Mutating a minibinder against a phage head-tail adaptor

Target, the phage head-tail adaptor: MNSLTWDDTVTLIGTSGFAEDELGQQIPVTEETTVYCSKMPVSRQEFYLAGQSDIQVSEILVVHPYEYNGEKTVIFNGKKLHIIKTYQLSMDELELTCTERLGDKSG

Starting minibinder: GRMRYKGFRLDWELGRERGRRFARFDIFYPGARSPYLRITVISAMASYRRLFRMALRLSRRAVDRAIAAMN

Here is the predicted structure of the unmutated complex.
Amino acid sequence: MNSLTWDDTVTLIGTSGFAEDELGQQIPVTEETTVYCSKMPVSRQEFYLAGQSDIQVSEILVVHPYEYNGEKTVIFNGKKLHIIKTYQLSMDELELTCTERLGDKSG
Amino acid sequence: GRMRYKGFRLDWELGRERGRRFARFDIFYPGARSPYLRITVISAMASYRRLFRMALRLSRRAVDRAIAAMN
Repeated sequence: MNSLTWDDTVTLIGTSGFAEDELGQQIPVTEETTVYCSKMPVSRQEFYLAGQSDIQVSEILVVHPYEYNGEKTVIFNGKKLHIIKTYQLSMDELELTCTERLGDKSG
Repeated sequence: GRMRYKGFRLDWELGRERGRRFARFDIFYPGARSPYLRITVISAMASYRRLFRMALRLSRRAVDRAIAAMN
């Protein structure tokens, strides 16, 4: 069996969306899109900020690439994370490397 | 479809977009005429039942967060 289970979820935070009111006018609304993902171990991790400060990787998540639209912020297990790197593992697997904060303030 | 949770209105829809199934909830503050939040769960492989259950769970959590933010 493959190690990927697709039994976790991650919420992709979009920048804007619209809904119609009963008068047909478009009104801005916050949109959250949730997709299924596979959680990967973090103990083996790679940094991709050559010559920059250390980045503390919090999560590595695998999603389907056709469900990802370039979002830079996600919510996973109630935590807001920033995507610092994407890497396509295969036609159906896109790896998201996520950190809690860039430019670490406390730790 | 339509339901209520702790006074909030949840309008929901199941559908398909580019070959992927989705469940979508529009969430309204009590008495509001327009939603403040739209939650979509989408998957190429999950059943509509699984998507609905997840979207409902996430919507209830969002309502709980909104109530807590009011105080």

All structures and binding effects described here come from computation, and none has been measured.

1. Q: On the binder, W12 in strand 2 has no stable target contact, and I39 in strand 4 grazes target E32. Is there any predicted binding benefit from W12Y + I39V? A: Yes, a predicted benefit, and this variant becomes the parent sequence. Y12 stays clear of the target and V39 still grazes E32, so contacts do not explain the gain. Valine favors strands and may steady strand 4, which pairs with a target strand.

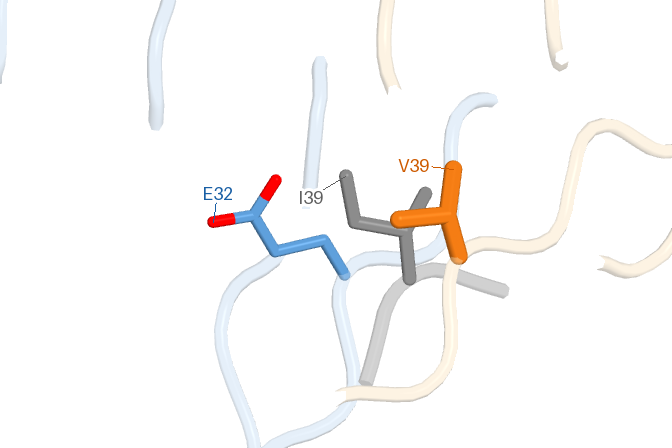
Binder mutation I39V beside target E32, with the old side chain gray, the new one orange and the target's residues blue. The close-ups each come from a single predicted structure, whose polar contacts are dashed; the text goes by what most predictions agree on, which may be fewer bonds.

2. Q: Binder R16 in strand 2 lacks a steady contact, while binder Y36 in strand 4 brushes target V29 and T30. Is R16E + Y36F predicted to bind more strongly or more weakly than the parent sequence? A: Neither, it is modelled about on par, and is not kept. E16 makes no contact and F36 brushes the same residues, suggesting that the tyrosine hydroxyl contributes little.

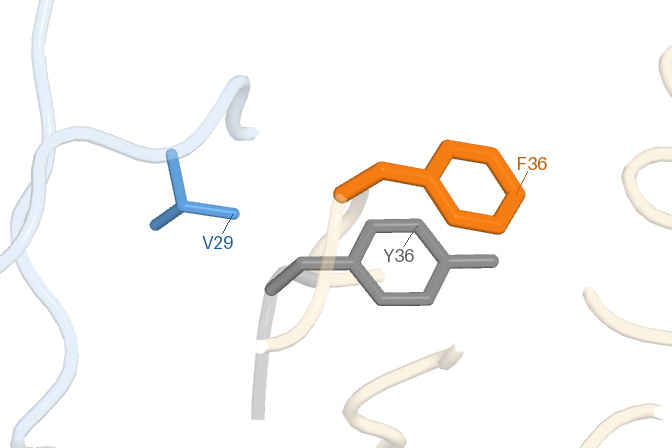
Binder mutation Y36F near target V29.

3. Q: The binder's loop residue R33 lightly touches target E22, while its E17 (strand 2) and R61 (helix) have no stable contact. Would E17R + R33L + R61E help or hurt the modelled interaction? A: It is predicted to help, and becomes the parent sequence. None of the new side chains engages the target, although binder I42 now rests against target T33. The benefit may be indirect, perhaps from rearranged charges within the binder.

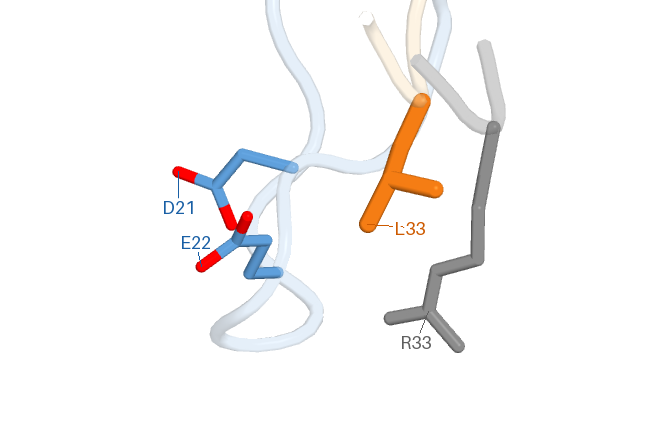
Binder mutation R33L near target D21 and E22.

4. Q: Binder L33 has no steady partner, and binder S43 in strand 4 lies against target Y36. After L33P + S43N, does predicted binding go down? A: Yes, it goes down in the model, so the parent sequence stays. P33 makes no contact and N43 still meets Y36, leaving no obvious cause. Proline may constrain the loop awkwardly, or asparagine may fit less well beside the ring.

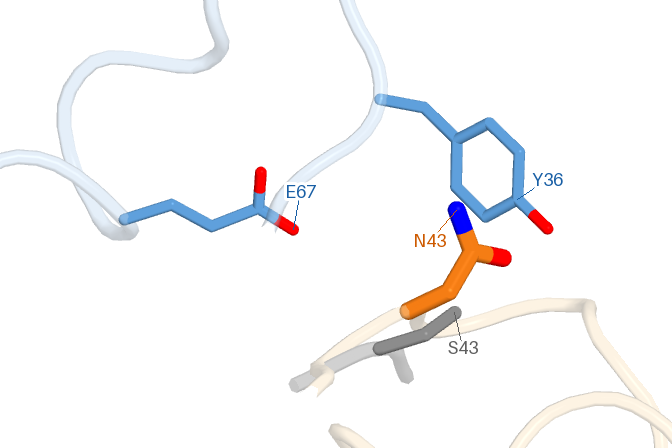
Binder mutation S43N with target Y36 and E67.

5. Q: Binder R20 in strand 3 contacts target E67, and binder V39 grazes target E32. The binder's S43 and helix residue M54 rest on target Y36 and T9, respectively. Does R20L + V39T + S43D + M54Q enhance predicted binding? A: No, predicted binding falls sharply, and the variant is dropped. It cannot be placed reliably on the target, so its contacts are unknown. Removing a positive charge and adding a negative one probably suits this glutamate-rich surface poorly, and glutamine may pack less well than methionine.

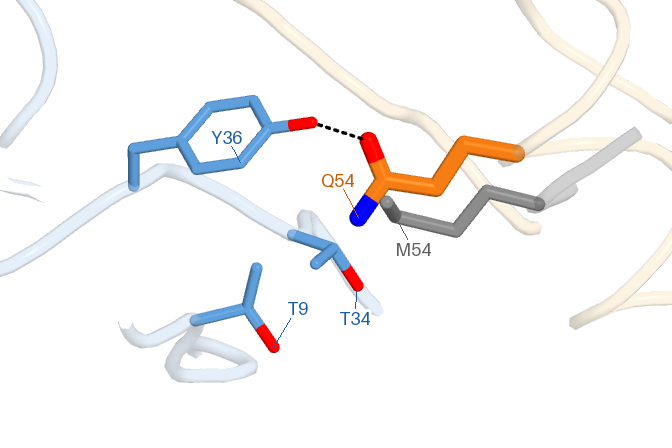
Binder mutation M54Q with target T9, T34 and Y36.

6. Q: Binder S34, in the loop, hydrogen-bonds to the backbone of target E20. Binder L14 (strand 2), L33 (loop) and D64 (helix) have no stable contacts. Is any binding benefit expected from L14I + L33K + S34P + D64E? A: Yes, a predicted benefit, and this becomes the parent sequence. K33 lies against target E22, and P34 trades the hydrogen bond for packing against target D21 and I27. I14 and E64 make no contact. A stiffer loop with a positive charge beside acidic residues plausibly helps, though no mutation is tested alone.

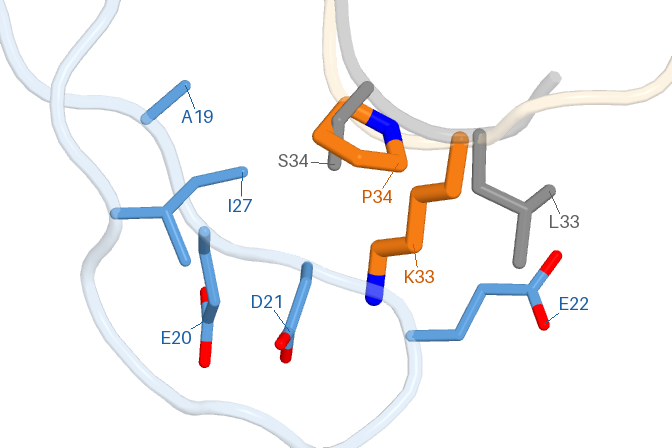
Binder mutations S34P and L33K with target A19, E20, D21, E22 and I27.

7. Q: Binder S43 sits against target Y36, which L51 in the binder's helix just brushes. Is S43E + L51F a stronger or weaker predicted binder than the parent sequence? A: Much weaker in the prediction, so it is discarded. Neither new residue holds contact with the target. Elsewhere, binder R20 hydrogen-bonds to target Y66, binder R38 hydrogen-bonds to the backbone of target S16, and binder P35 meets target V29, but these do not compensate. The larger side chains may fit poorly around target Y36.

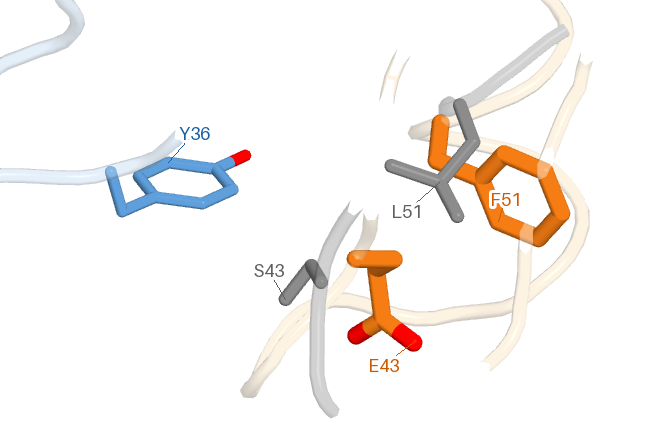
Binder mutations S43E and L51F beside target Y36.

8. Q: In binder strand 4, T40 forms backbone hydrogen bonds with target E32 and T34, and I42 does so with T34. Both lean on target T33, while binder L51 brushes target Y36. Would T40V + I42K + L51F help or hurt predicted binding? A: It hurts badly in the model and is not kept. The backbone bonds and T33 contacts survive, and V40 also reaches target E31. However, F51 has no steady contact, and binder P34, A46 and M54 lose target D21, Y36 and T9, respectively. L51F, shared with variant 7, may disturb how the helix sits, but it is never isolated.

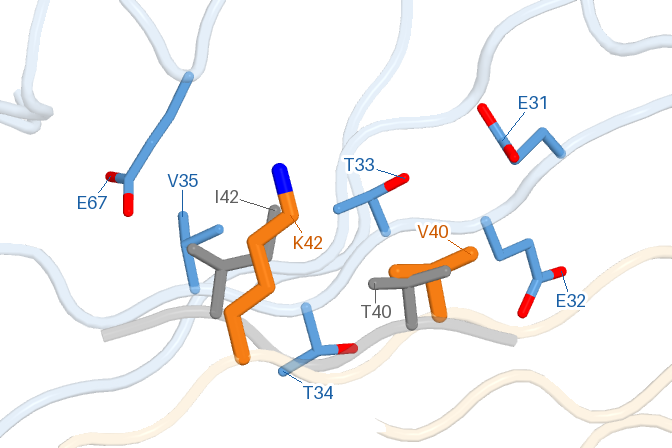
Binder mutations T40V and I42K with target E31, E32, T33, T34, V35 and E67.

9. Q: The binder's loop residues P35 and A46 touch target A19 and Y36, respectively. In its strand 4, L37 lies across target T30 and E32, and V41 against target T34. After P35M + L37N + V41Q + A46W, does modelled binding go down? A: Yes, it is predicted to drop steeply, and the parent sequence stays. No dependable bound arrangement emerges. Polar amides probably replace the strand's nonpolar packing poorly, and tryptophan may be too large for alanine's place.

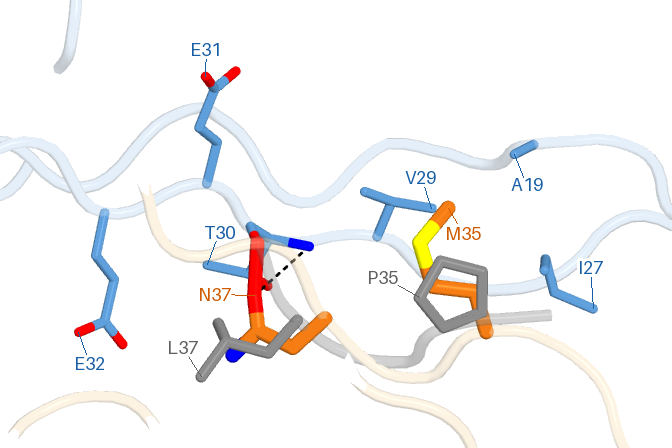
Binder mutations L37N and P35M with target A19, I27, V29, T30, E31 and E32.

10. Q: Binder L37 covers target T30 and E32, while binder R38 pairs with their backbone and lies against target E31. Binder V39 grazes E32, and binder M54 contacts target T9 and Y36. Does L37R + R38L + V39K + M54Q enhance predicted binding? A: No, it greatly reduces predicted binding and is dropped. The model finds no trustworthy placement. Swapping charged and nonpolar residues along the strand probably upsets the pattern of its alternating faces, so an acidic target need not welcome positive charge everywhere.

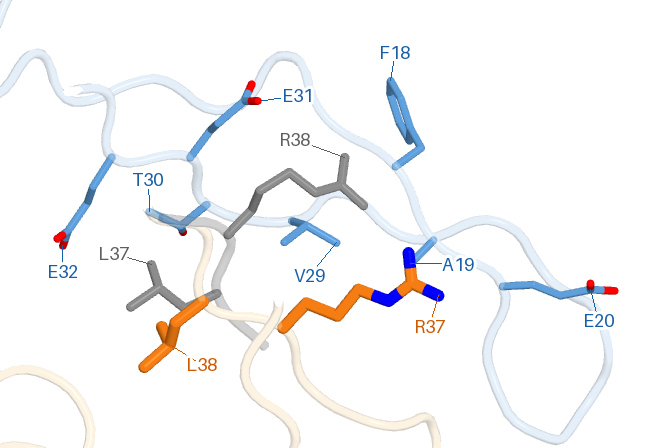
Binder mutations R38L and L37R, with the variant laid onto the earlier design's pose, near target F18, A19, E20, V29, T30, E31 and E32.

11. Q: Binder L37, R38 and V39 run alongside target T30, E31 and E32, with R38 supplying backbone hydrogen bonds. Is there any predicted binding benefit from L37F + R38F + V39E? A: None. It is a large predicted liability and is discarded. Its position on the target is too uncertain to assign contacts. Losing arginine beside E31 while adding glutamate near E32 probably creates repulsion, and the aromatic rings may crowd the strand.

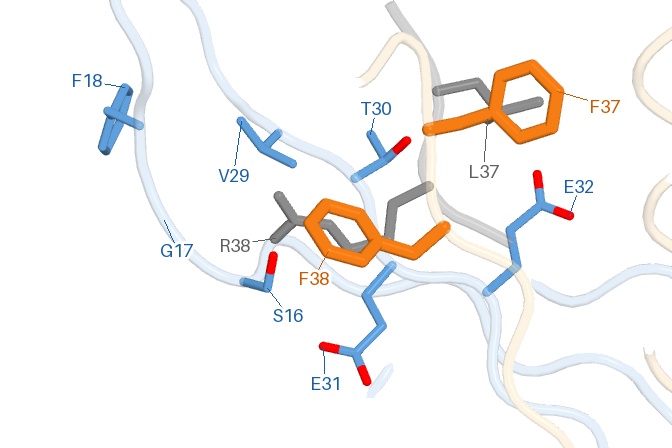
Binder mutations R38F and L37F with target S16, G17, F18, V29, T30, E31 and E32.

12. Q: Neither binder M45, in a loop, nor binder F52, in the helix, has a steady target contact. Is M45L + F52Y predicted to bind more strongly or more weakly? A: Neither, it is modelled about level, and the parent sequence remains. L45 and Y52 also stay off the target, so these conservative mutations probably leave the interface alone.

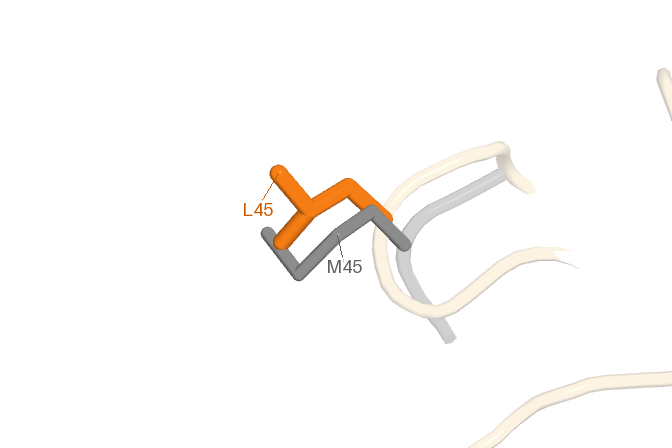
Binder mutation M45L, with no target residue close enough to be drawn.

13. Q: The binder's loop residue G31 grazes target E22, and its L37 rests on target T30 and E32. Its helix residues R60 and A69 have no stable contacts. Would G31K + L37K + R60K + A69L help or hurt the predicted interaction? A: It hurts greatly in the prediction and is not kept. K37 forms a salt bridge with E32 but leaves T30. K31 only grazes E22, and K60 and L69 make no contact. The binder shifts, and its K33, P34 and P35 lose target E22, I27 and A19, respectively. The salt bridge apparently cannot repay the lost packing, and replacing glycine may also strain the loop.

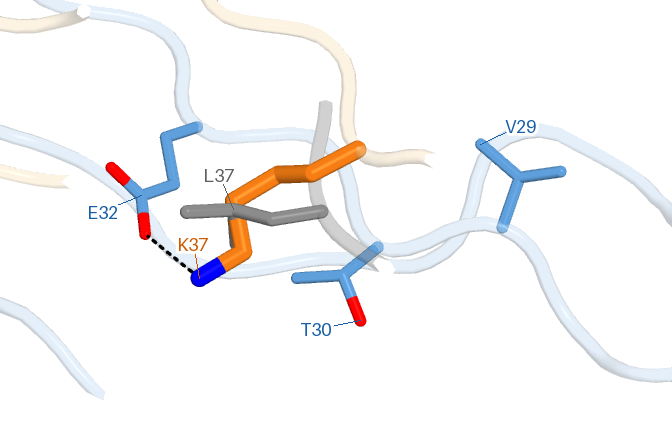
Binder mutation L37K with target V29, T30 and E32.

14. Q: In the binder's helix, R50 brushes target Y36, and M54 lies against target T9 and Y36. After R50E + M54S, does predicted binding go down? A: Yes, it falls a long way in the model, so the parent sequence stays. Neither new residue keeps a target contact. Serine is probably too short and polar to fill methionine's space, and the charge reversal may add to the cost.

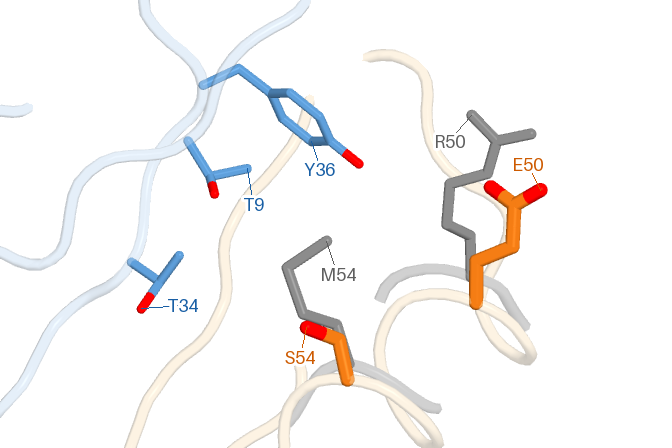
Binder mutations M54S and R50E with target T9, T34 and Y36.

15. Q: Binder P34 rests on target D21 and I27, binder Y36 brushes target V29 and T30, and binder V39 grazes target E32. Does P34S + Y36F + V39I enhance predicted binding? A: No, it reduces predicted binding and is dropped. S34 touches target A19 and regains the hydrogen bond to target E20's backbone, while F36 and I39 keep the light contacts. Binder R38 gains target V29, but binder P35 loses A19 and binder R65 loses its salt bridge to E32. Since Y36F appeared harmless in variant 2, the reversions at 34 and 39 are the likelier causes.

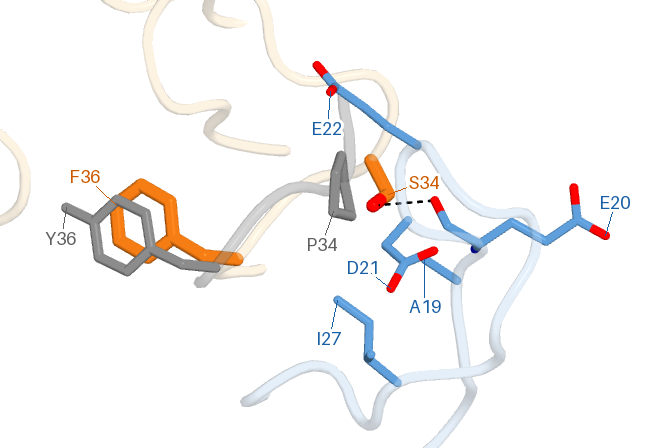
Binder mutations P34S and Y36F with target A19, E20, D21, E22 and I27.

16. Q: Binder K33 touches target E22, binder L37 covers target T30 and E32, and binder R50 brushes target Y36. Binder T40 leans on target T33 and pairs with the backbone of target E32 and T34. Is any binding benefit expected from K33Y + L37V + T40I + R50F? A: None. It is a predicted liability and is not kept. V37, I40 and F50 preserve their predecessors' contacts, but Y33 leaves E22, and binder P34 and A46 lose target D21 and Y36, respectively. Looser packing at both ends of the strand may explain the decline.

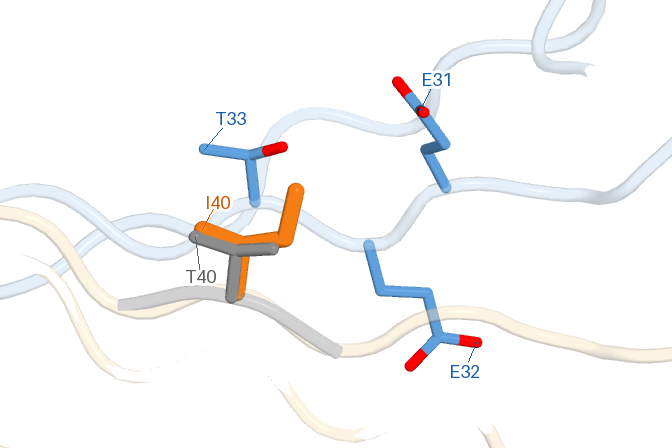
Binder mutation T40I with target E31, E32 and T33.

The best design is variant 6, which is predicted to bind far better than the start. It differs from it by W12Y + L14I + E17R + R33K + S34P + I39V + R61E + D64E.

Final sequence: GRMRYKGFRLDYEIGRRRGRRFARFDIFYPGAKPPYLRVTVISAMASYRRLFRMALRLSREAVERAIAAMN

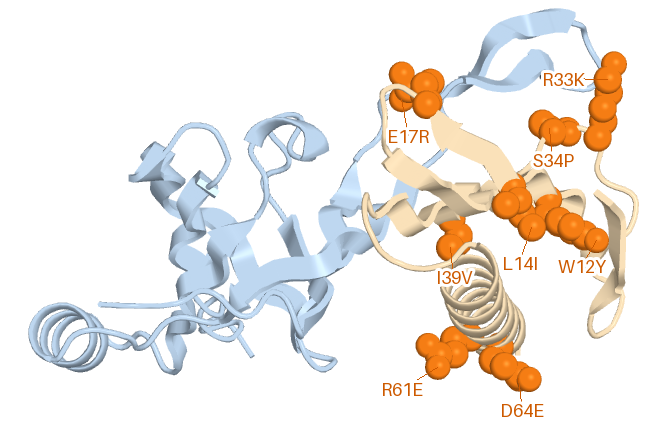
The whole final complex, with the target pale blue, the binder pale orange and the side chains that differ from the start as orange spheres.

Mutations always come in groups here, so preferences at single positions are inferences. The predictions favor a binder strand whose R38, T40 and I42 pair through their backbone with target T30, E32 and T34. Along that strand they favor nonpolar L37 and V41, compact V39, and positive R38 beside target E31.

Around target Y36 and T9, the predictions favor small binder residues at 43 and 46 and long, nonpolar M54, with binder L58 against target T34. At the other end, they favor binder P34 and P35 against target D21, I27 and A19, with binder K33 beside target E22. Binder R20 near target Y66 and E67, and binder R65 bridging to target E32, supply further positive charge.

The predictions disfavor variants with charged or amide residues at binder positions 37, 39, 41 or 43, phenylalanine at 51, polar replacements for M54, or nonpolar replacements for R38. They also disfavor gaining a salt bridge or hydrogen bond at the expense of the surrounding packing.